User: What surface of the target does the binder cover? The target is a BlaI/MecI/CopY family transcriptional regulator from Clostridia, and the design is a 63-residue minibinder.

Target: MSRNHFNELSPCEALIMKLIWEAPQDIPVQELIDQLRDDYGKEYARTTVVTFVGKLKDKRFVDTYRKGKSAFIHPLRSEEEYRRQLLKEEADFWFNGKAVDMVASICESQKLEDDEIKRIKKILNGLNK

Starting design: MTKADIEAMLEQAKAKAGDLSEFIEDAFEILKRAEREIEDEDELDEIFAYYDELFDELERENQ

Structure prediction before any mutation:
Amino acid sequence: MSRNHFNELSPCEALIMKLIWEAPQDIPVQELIDQLRDDYGKEYARTTVVTFVGKLKDKRFVDTYRKGKSAFIHPLRSEEEYRRQLLKEEADFWFNGKAVDMVASICESQKLEDDEIKRIKKILNGLNK
Amino acid sequence: MTKADIEAMLEQAKAKAGDLSEFIEDAFEILKRAEREIEDEDELDEIFAYYDELFDELERENQ
């Protein structure tokens, strides 16, 4: 029986996926290379970027296709779905599925500004009710 | 080293690979060499497209 485990992305894989998800449409590989350099100071060779994309394809996070001479990257999972999955798995593993304990831990570990606290209160006020 | 030489090396890497991870690792070294030795940007783009085609073929074969 195949065993699944957390599908964790390396830091570079995670950065690349964030750029792919933020793109308004399927991103060409050259655009990804340019954004890594321009927005994050990551001057990766094309081969390096292509290899990370290959790893993401193997993990079923993206697919690729060619249009003319350009290679394009299409995300197979949404960022929202991925974030929810990670949070659920962390809550299940570390907090026995009790989201309130996870939220408490985040609040205790963060120095929330007043505007952040107001936003959290607004979200909570909207929940039931 | 020519485009055809690089493509043949990629074909050998695909044929030898037991899984996609092994192919990705072996192809990385080949593509690095191509990036240094192939000056024609159109040829280099074609080499990377061919790598992607071989990747997709291997993925289908492993399903």
């Amino acid at each position: 029986m195949s065993r699944n485990h957390f599908n964790e992305l390396s830091p570079c894989e995670a950065l690349i996926m964030k750029l792919i998800w933020e793109a308004p449409q399927d991103i060409p590989v050259q655009e990804l290379i340019d954004q890594l350099r321009d927005d994050y100071g990551k001057e990766y060779a094309r081969t390096t970027v292509v290899t990370f994309v290959g790893k993401l394809k193997d993990k079923r996070f993206v697919d690729t296709y060619r249009k003319g001479k350009s290679a394009f990257i299409h995300p197979l999972r949404s960022e929202e779905e991925y974030r929810r999955q990670l949070l659920k798995e962390e809550a299940d593993f570390w907090f026995n599925g009790k989201a309130v304990d996870m939220v408490a831990s985040i609040c205790e570990s963060q120095k929330l500004e007043d505007d952040e606290i107001k936003r959290i209160k607004k979200i909570l006020n909207g929940l039931n009710k | 080293m020519t485009k055809a030489d690089i493509e043949a090396m990629l074909e050998q890497a695909k044929a030898k690979a037991g899984d996609l991870s092994e192919f990705i690792e072996d192809a990385f070294e080949i593509l690095k060499r191509a990036e240094r030795e192939i000056e024609d940007e159109d040829e280099l783009d074609e080499i990377f497209a061919y790598y992607d085609e071989l990747f997709d073929e291997l993925e289908r074969e492993n399903q």

Advisor: The site follows a target helix from Arg46 to Asp58 and extends over neighbouring loops and strands as far as Ala71. All structures and binding changes here are computed predictions, not measurements.

User: What does the binder replacement Asp52Leu, in helix 3, do?

Advisor: The starting design has no reliable placement, so the aspartate's contacts are unknown. By the model, the variant is far more likely to bind, and it becomes the reference, the design that replacements are made on and compared with. Leu52 nestles against the target's Val50, Lys57 and Thr64, whose nonpolar parts probably suit leucine better than a carboxylate.

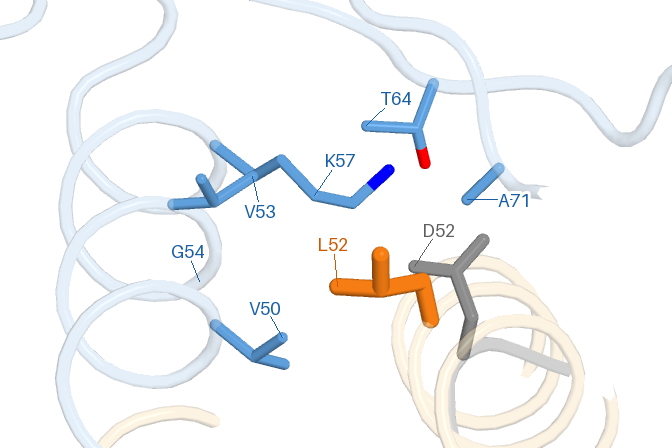
Asp52Leu near target Val50, Lys57 and Thr64, with the old side chain gray, the new orange and target residues blue. In every panel, a dashed line is a polar contact in that particular model; the discussion ignores those that don't recur across predictions.

User: And Glu53Ile, next door?

Advisor: Glu53 forms a salt bridge with the target's Arg66. The predicted effect is strongly negative. Isoleucine only grazes Arg66, and the binder's Glu59 comes near the like-charged target Asp58. The lost charge pair is the likely cause.

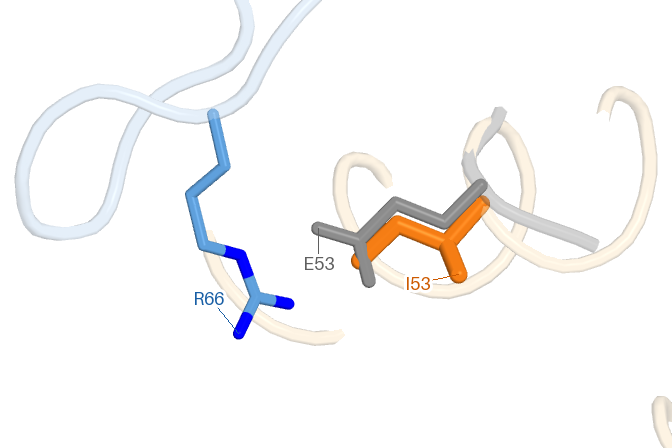
Glu53Ile beside target Arg66.

User: What about Leu20Asn, in helix 2?

Advisor: Leu20 rests on the target's Asp58. The predicted effect is neutral, so the reference stays. Asparagine keeps that contact and adds a hydrogen bond, suggesting that this position accepts polar as well as nonpolar side chains.

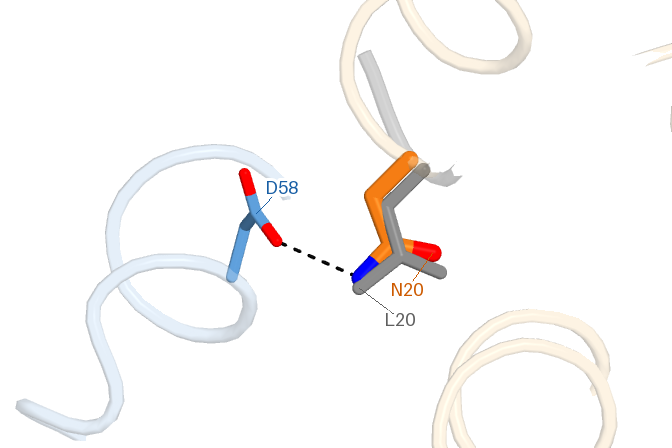
Leu20Asn beside target Asp58.

User: How does Phe48Gln, in helix 3, fare?

Advisor: The ring lies against the target's Arg46, Thr47 and Val50. The model rates this variant less likely to bind. Glutamine hydrogen-bonds to Arg46 and still touches Val50, but leaves Thr47. The polar bond apparently cannot make up for the ring's broad packing.

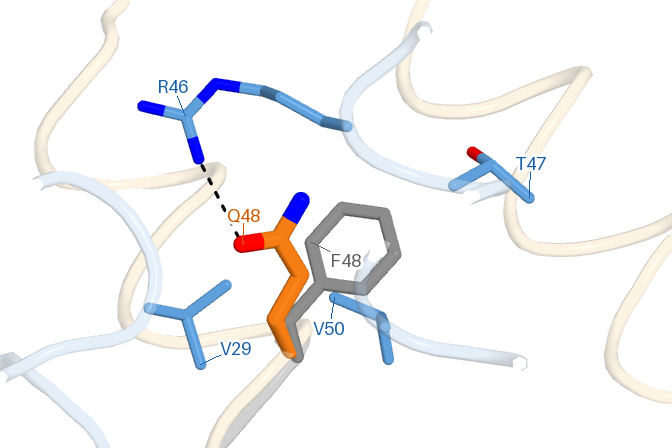
Phe48Gln with target Arg46, Thr47 and Val50.

User: Phe55Tyr, further along that helix?

Advisor: Phe55 covers the target's Gly54, Lys57 and Asp58. Binding becomes far less likely in the model. Tyrosine retains only Lys57, and the binder's Leu20, Ile24 and Leu31 lose contacts too. The added hydroxyl may fit poorly against the target helix and shift the binder.

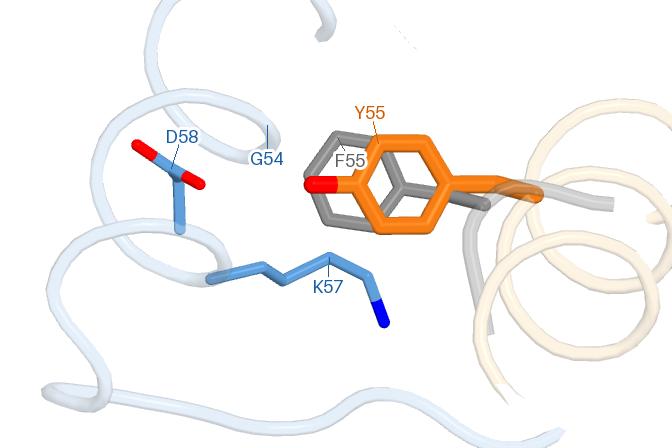
Phe55Tyr with target Gly54, Lys57 and Asp58.

User: What happens in the round with Glu41Trp + Phe48Trp?

Advisor: Glu41 pairs with the target's Arg46, which Phe48 also touches, along with Thr47 and Val50. The predicted effect is large and negative. The binder no longer docks reliably. Lost charge or added bulk could be responsible, and this round cannot separate them.

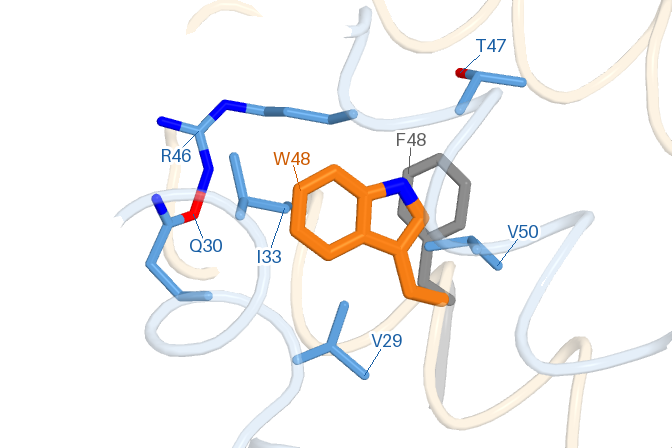
Phe48Trp with target Arg46, Thr47 and Val50.

User: And Tyr51Trp?

Advisor: In helix 3, Tyr51 touches the target's Val50. The variant is about as likely to bind, by the model, and is not kept. Tryptophan also reaches target Thr51 and Gly54, while the binder's Phe48 loses target Thr47, so gains and losses may cancel.

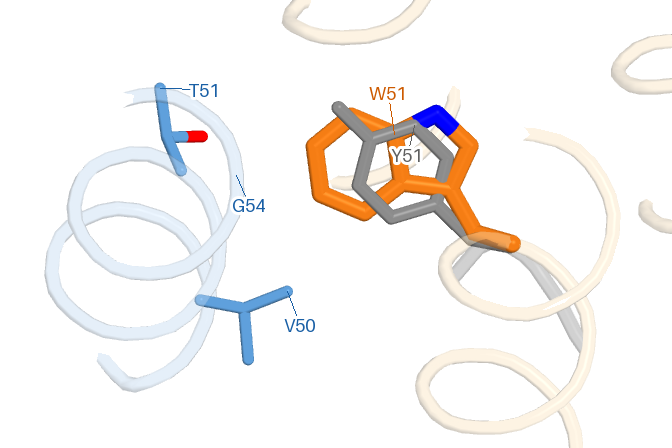
Tyr51Trp with target Val50, Thr51 and Gly54.

User: What about Phe28Met + Phe48Tyr?

Advisor: Phe28, in helix 2, meets the target's Thr47 and Thr51, while Phe48 spans Arg46, Thr47 and Val50. The pair has a strongly negative predicted effect. Both new residues lose Thr47, and the binder's Glu35 loses its hydrogen bond to that threonine's backbone. Looser packing there is a plausible cause, though neither replacement can be singled out.

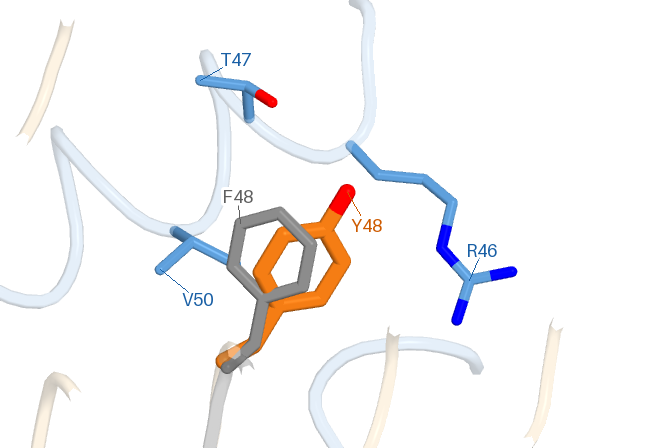
Phe48Tyr with target Arg46, Thr47 and Val50.

User: Glu35Trp, in helix 2?

Advisor: Glu35 hydrogen-bonds to the backbone of target Arg46 and Thr47, and to the Thr47 side chain. The model finds binding far less likely, with no dependable pose. The glutamate probably caps the start of the target helix, which tryptophan cannot do.

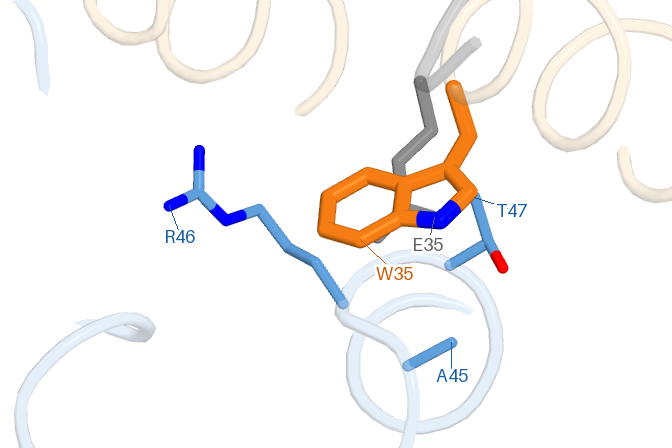
Glu35Trp with target Ala45, Arg46 and Thr47.

User: How about Asp45Phe + Glu53Val?

Advisor: These helix 3 acids form salt bridges with the target's Arg46 and Arg66, respectively. The predicted effect is sharply negative, and no clear docking remains. Removing both charge pairs probably explains it, although the share due to Asp45Phe is unknown.

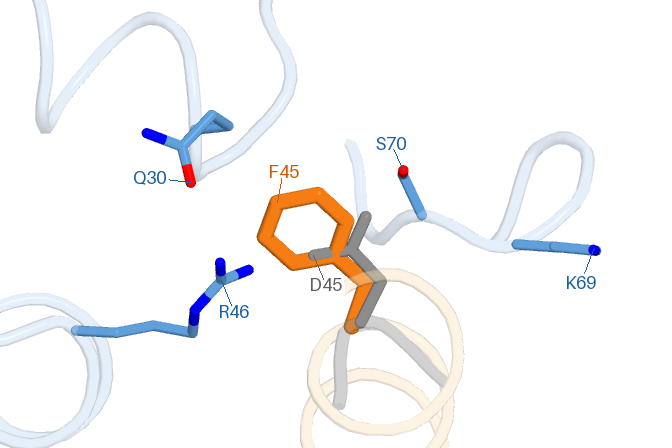
Asp45Phe, overlaid on the earlier design's pose, near target Arg46 and Lys69.

User: What does Tyr50Trp do?

Advisor: The binder's Tyr50, in helix 3, only brushes the target's Arg66. Predicted binding is essentially unchanged, and the reference stands. Tryptophan makes the same glancing contact, so this position seems peripheral.

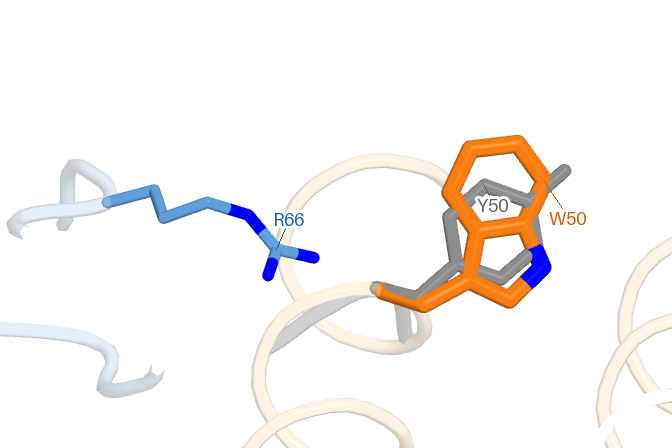
Tyr50Trp beside target Arg66.

User: And Glu53Arg?

Advisor: This reverses the charge that pairs with the target's Arg66. By the model, the design is much less likely to bind. The new arginine finds no lasting contact. Together with the isoleucine result, this suggests that the position needs a negative charge.

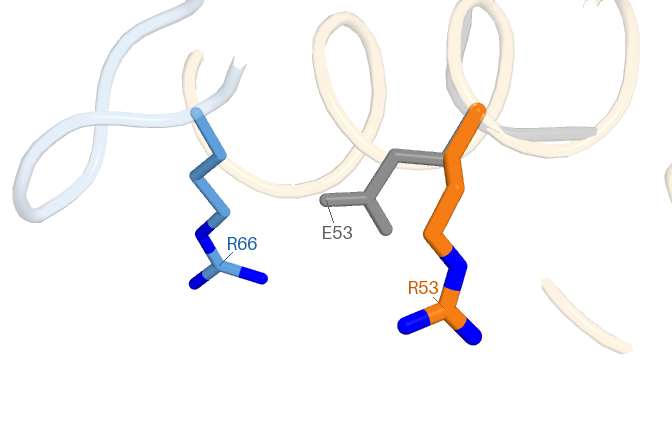
Glu53Arg beside target Arg66.

User: What about Asp56Gln, in helix 3?

Advisor: Asp56 forms a salt bridge with the target's Lys57 but also lies near its acidic Asp63. The predicted effect is strongly negative. Glutamine merely skims target Lys57, Asp63 and Thr64, and the binder's Leu52 loses Lys57. The bridge seems to outweigh any repulsion.

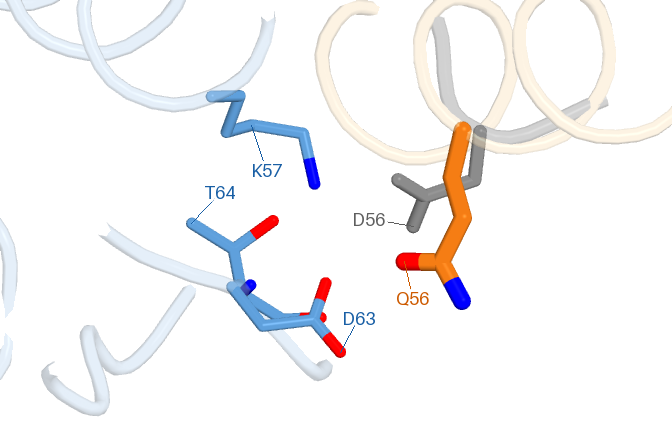
Asp56Gln with target Lys57, Asp63 and Thr64.

User: Ala49His, in the same helix?

Advisor: Ala49 sits against the target's Ala71. The model makes this variant far less likely to bind. Histidine touches target Arg66, Ser70 and Ala71 and hydrogen-bonds to the Lys69 backbone, but the binder's Lys32, Glu35 and Glu41 lose contacts at target Arg46 and Thr47. The larger side chain may lever the binder away from that end of the helix.

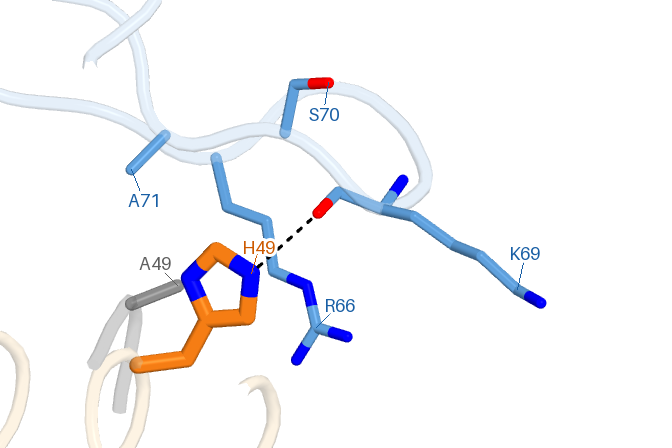
Ala49His with target Arg66, Lys69, Ser70 and Ala71.

User: How does the round with Lys32Asp + Asn62Leu go?

Advisor: Lys32, in helix 2, leans on the target's Thr47, while Asn62, at the end of helix 3, has no consistent partner on the target. The predicted effect is positive, and both replacements join Asp52Leu in the reference. Asp32 hardly reaches Thr47, Leu62 stays unengaged, and the binder's Ile24 gains target Gly54. These contacts do not clearly explain the gain or show which replacement supplies it.

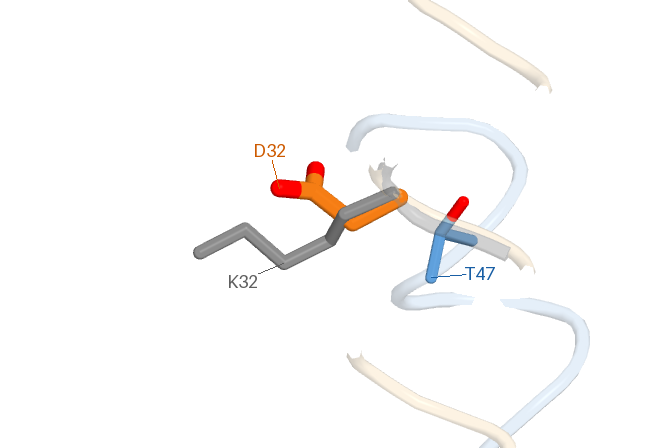
Lys32Asp beside target Thr47.

User: What about Tyr51Leu + Phe55Tyr?

Advisor: Tyr51 contacts the target's Val50, and Phe55 its Gly54, Lys57 and Asp58. Against the new reference, modelled binding is far less likely, and the pose becomes uncertain. Phe55Tyr is damaging alone and may account for this, leaving the leucine's role open.

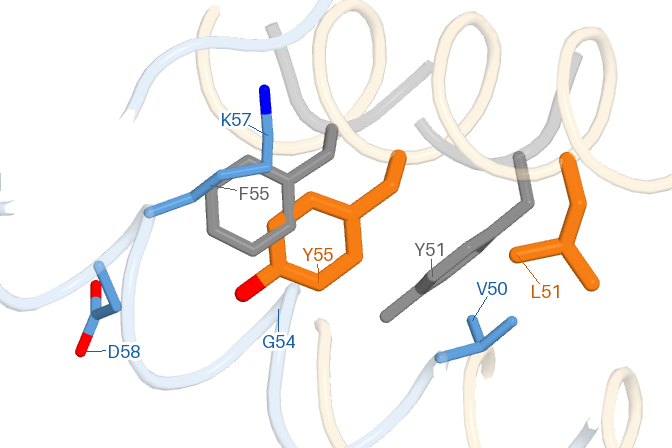
Tyr51Leu + Phe55Tyr with target Val50, Gly54, Lys57 and Asp58.

User: And Phe55Tyr + Asp56Tyr?

Advisor: Both old residues engage the target's Lys57, one by packing and one by charge. The predicted effect is heavily negative, with no settled placement. That fits the earlier single replacements at these positions, since this pair adds the hydroxyl and removes the salt bridge.

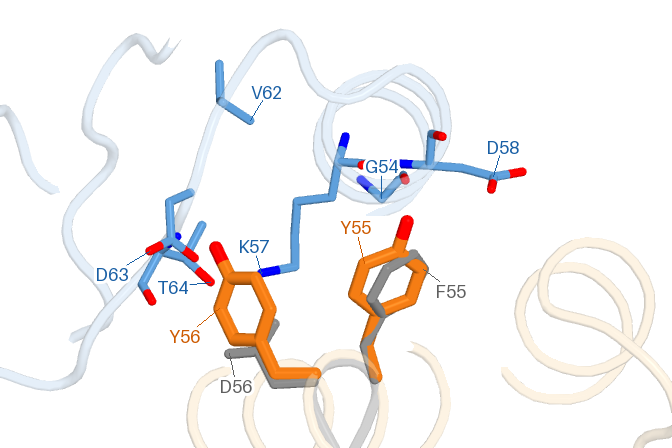
Phe55Tyr + Asp56Tyr, overlaid on the earlier design's pose, near target Gly54, Lys57, Asp58 and Asp63.

User: Ser21Arg + Glu53Gln?

Advisor: Ser21, in helix 2, lightly touches the target's Asp58, and Glu53 pairs with its Arg66. The model judges binding much less likely and cannot place the binder with confidence. Glutamine keeps glutamate's shape without its charge, again suggesting that the bridge matters, though Ser21Arg may contribute.

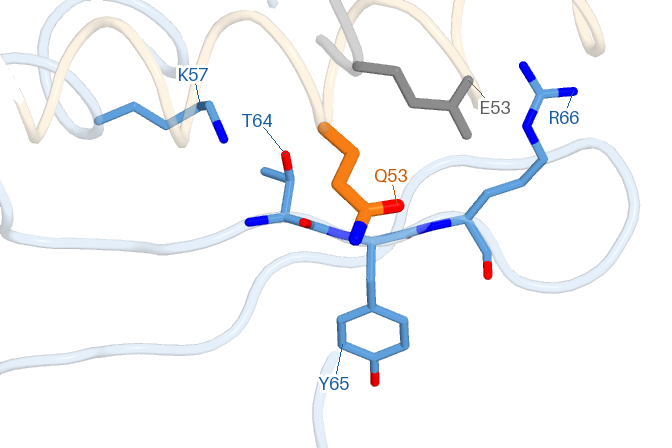
Glu53Gln, overlaid on the earlier design's pose, near target Thr64 and Arg66.

User: What does Glu35Ser do?

Advisor: Glu35 lies against the target's Ala45 and Arg46 and hydrogen-bonds to Arg46 and Thr47. The predicted effect is negative. Serine keeps the bond to the Thr47 side chain but seems too short to reach the backbone. The binder's Leu31 and Leu52 also lose some packing.

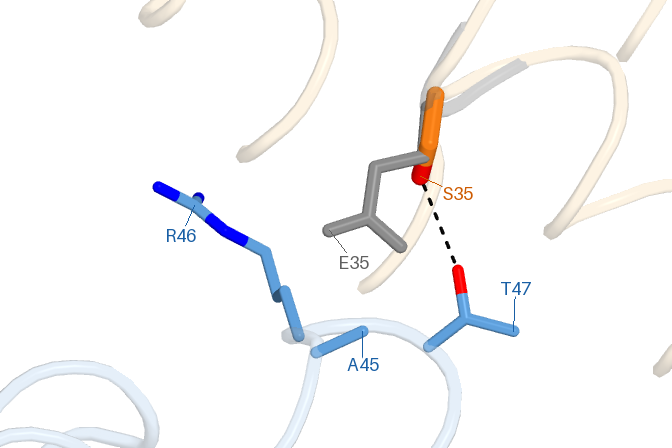
Glu35Ser with target Ala45, Arg46 and Thr47.

User: Which design comes out best overall?

Advisor: Asp52Leu + Lys32Asp + Asn62Leu, which has a confidently predicted interface and, by the model, is far more likely to bind than the start.

Final design: MTKADIEAMLEQAKAKAGDLSEFIEDAFEILDRAEREIEDEDELDEIFAYYLELFDELERELQ

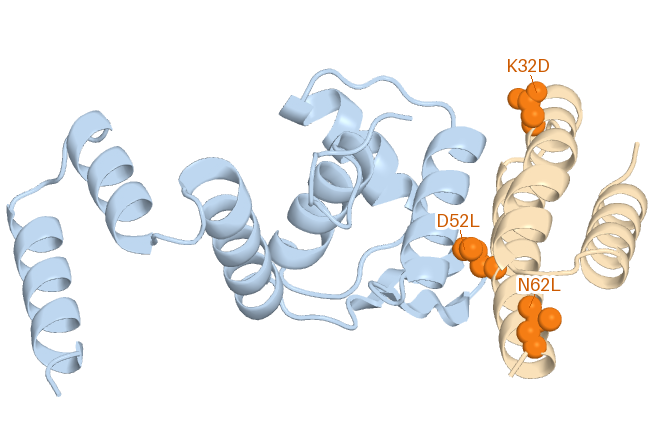
The final complex, with the target pale blue, the binder pale orange and side chains that differ from the start as orange spheres.

User: So what does this target want from a binder?

Advisor: The predictions favor a nonpolar centre along the target helix: binder Leu52 against Val50, Lys57 and Thr64, flanked by phenylalanines at binder positions 48 and 55. Ile24, Phe28 and Leu31 add packing from the binder's helix 2, and its small Ala49 fits against target Ala71.

Around that centre they favor acids. Binder Glu35 reaches the backbone at the start of the target helix, Glu53 pairs with target Arg66, and Asp56 with target Lys57. Further salt bridges, not tested singly, link binder Glu41 and Asp45 to target Arg46, Asp42 to target Lys69, and Glu59 to target Arg60.

Binder positions 20, 50 and 51 tolerate the single replacements tried. The predictions argue against removing the paired acids, putting aspartate at 52, making either central phenylalanine more polar, or adding bulk at 49, even when the new side chain gains contacts of its own.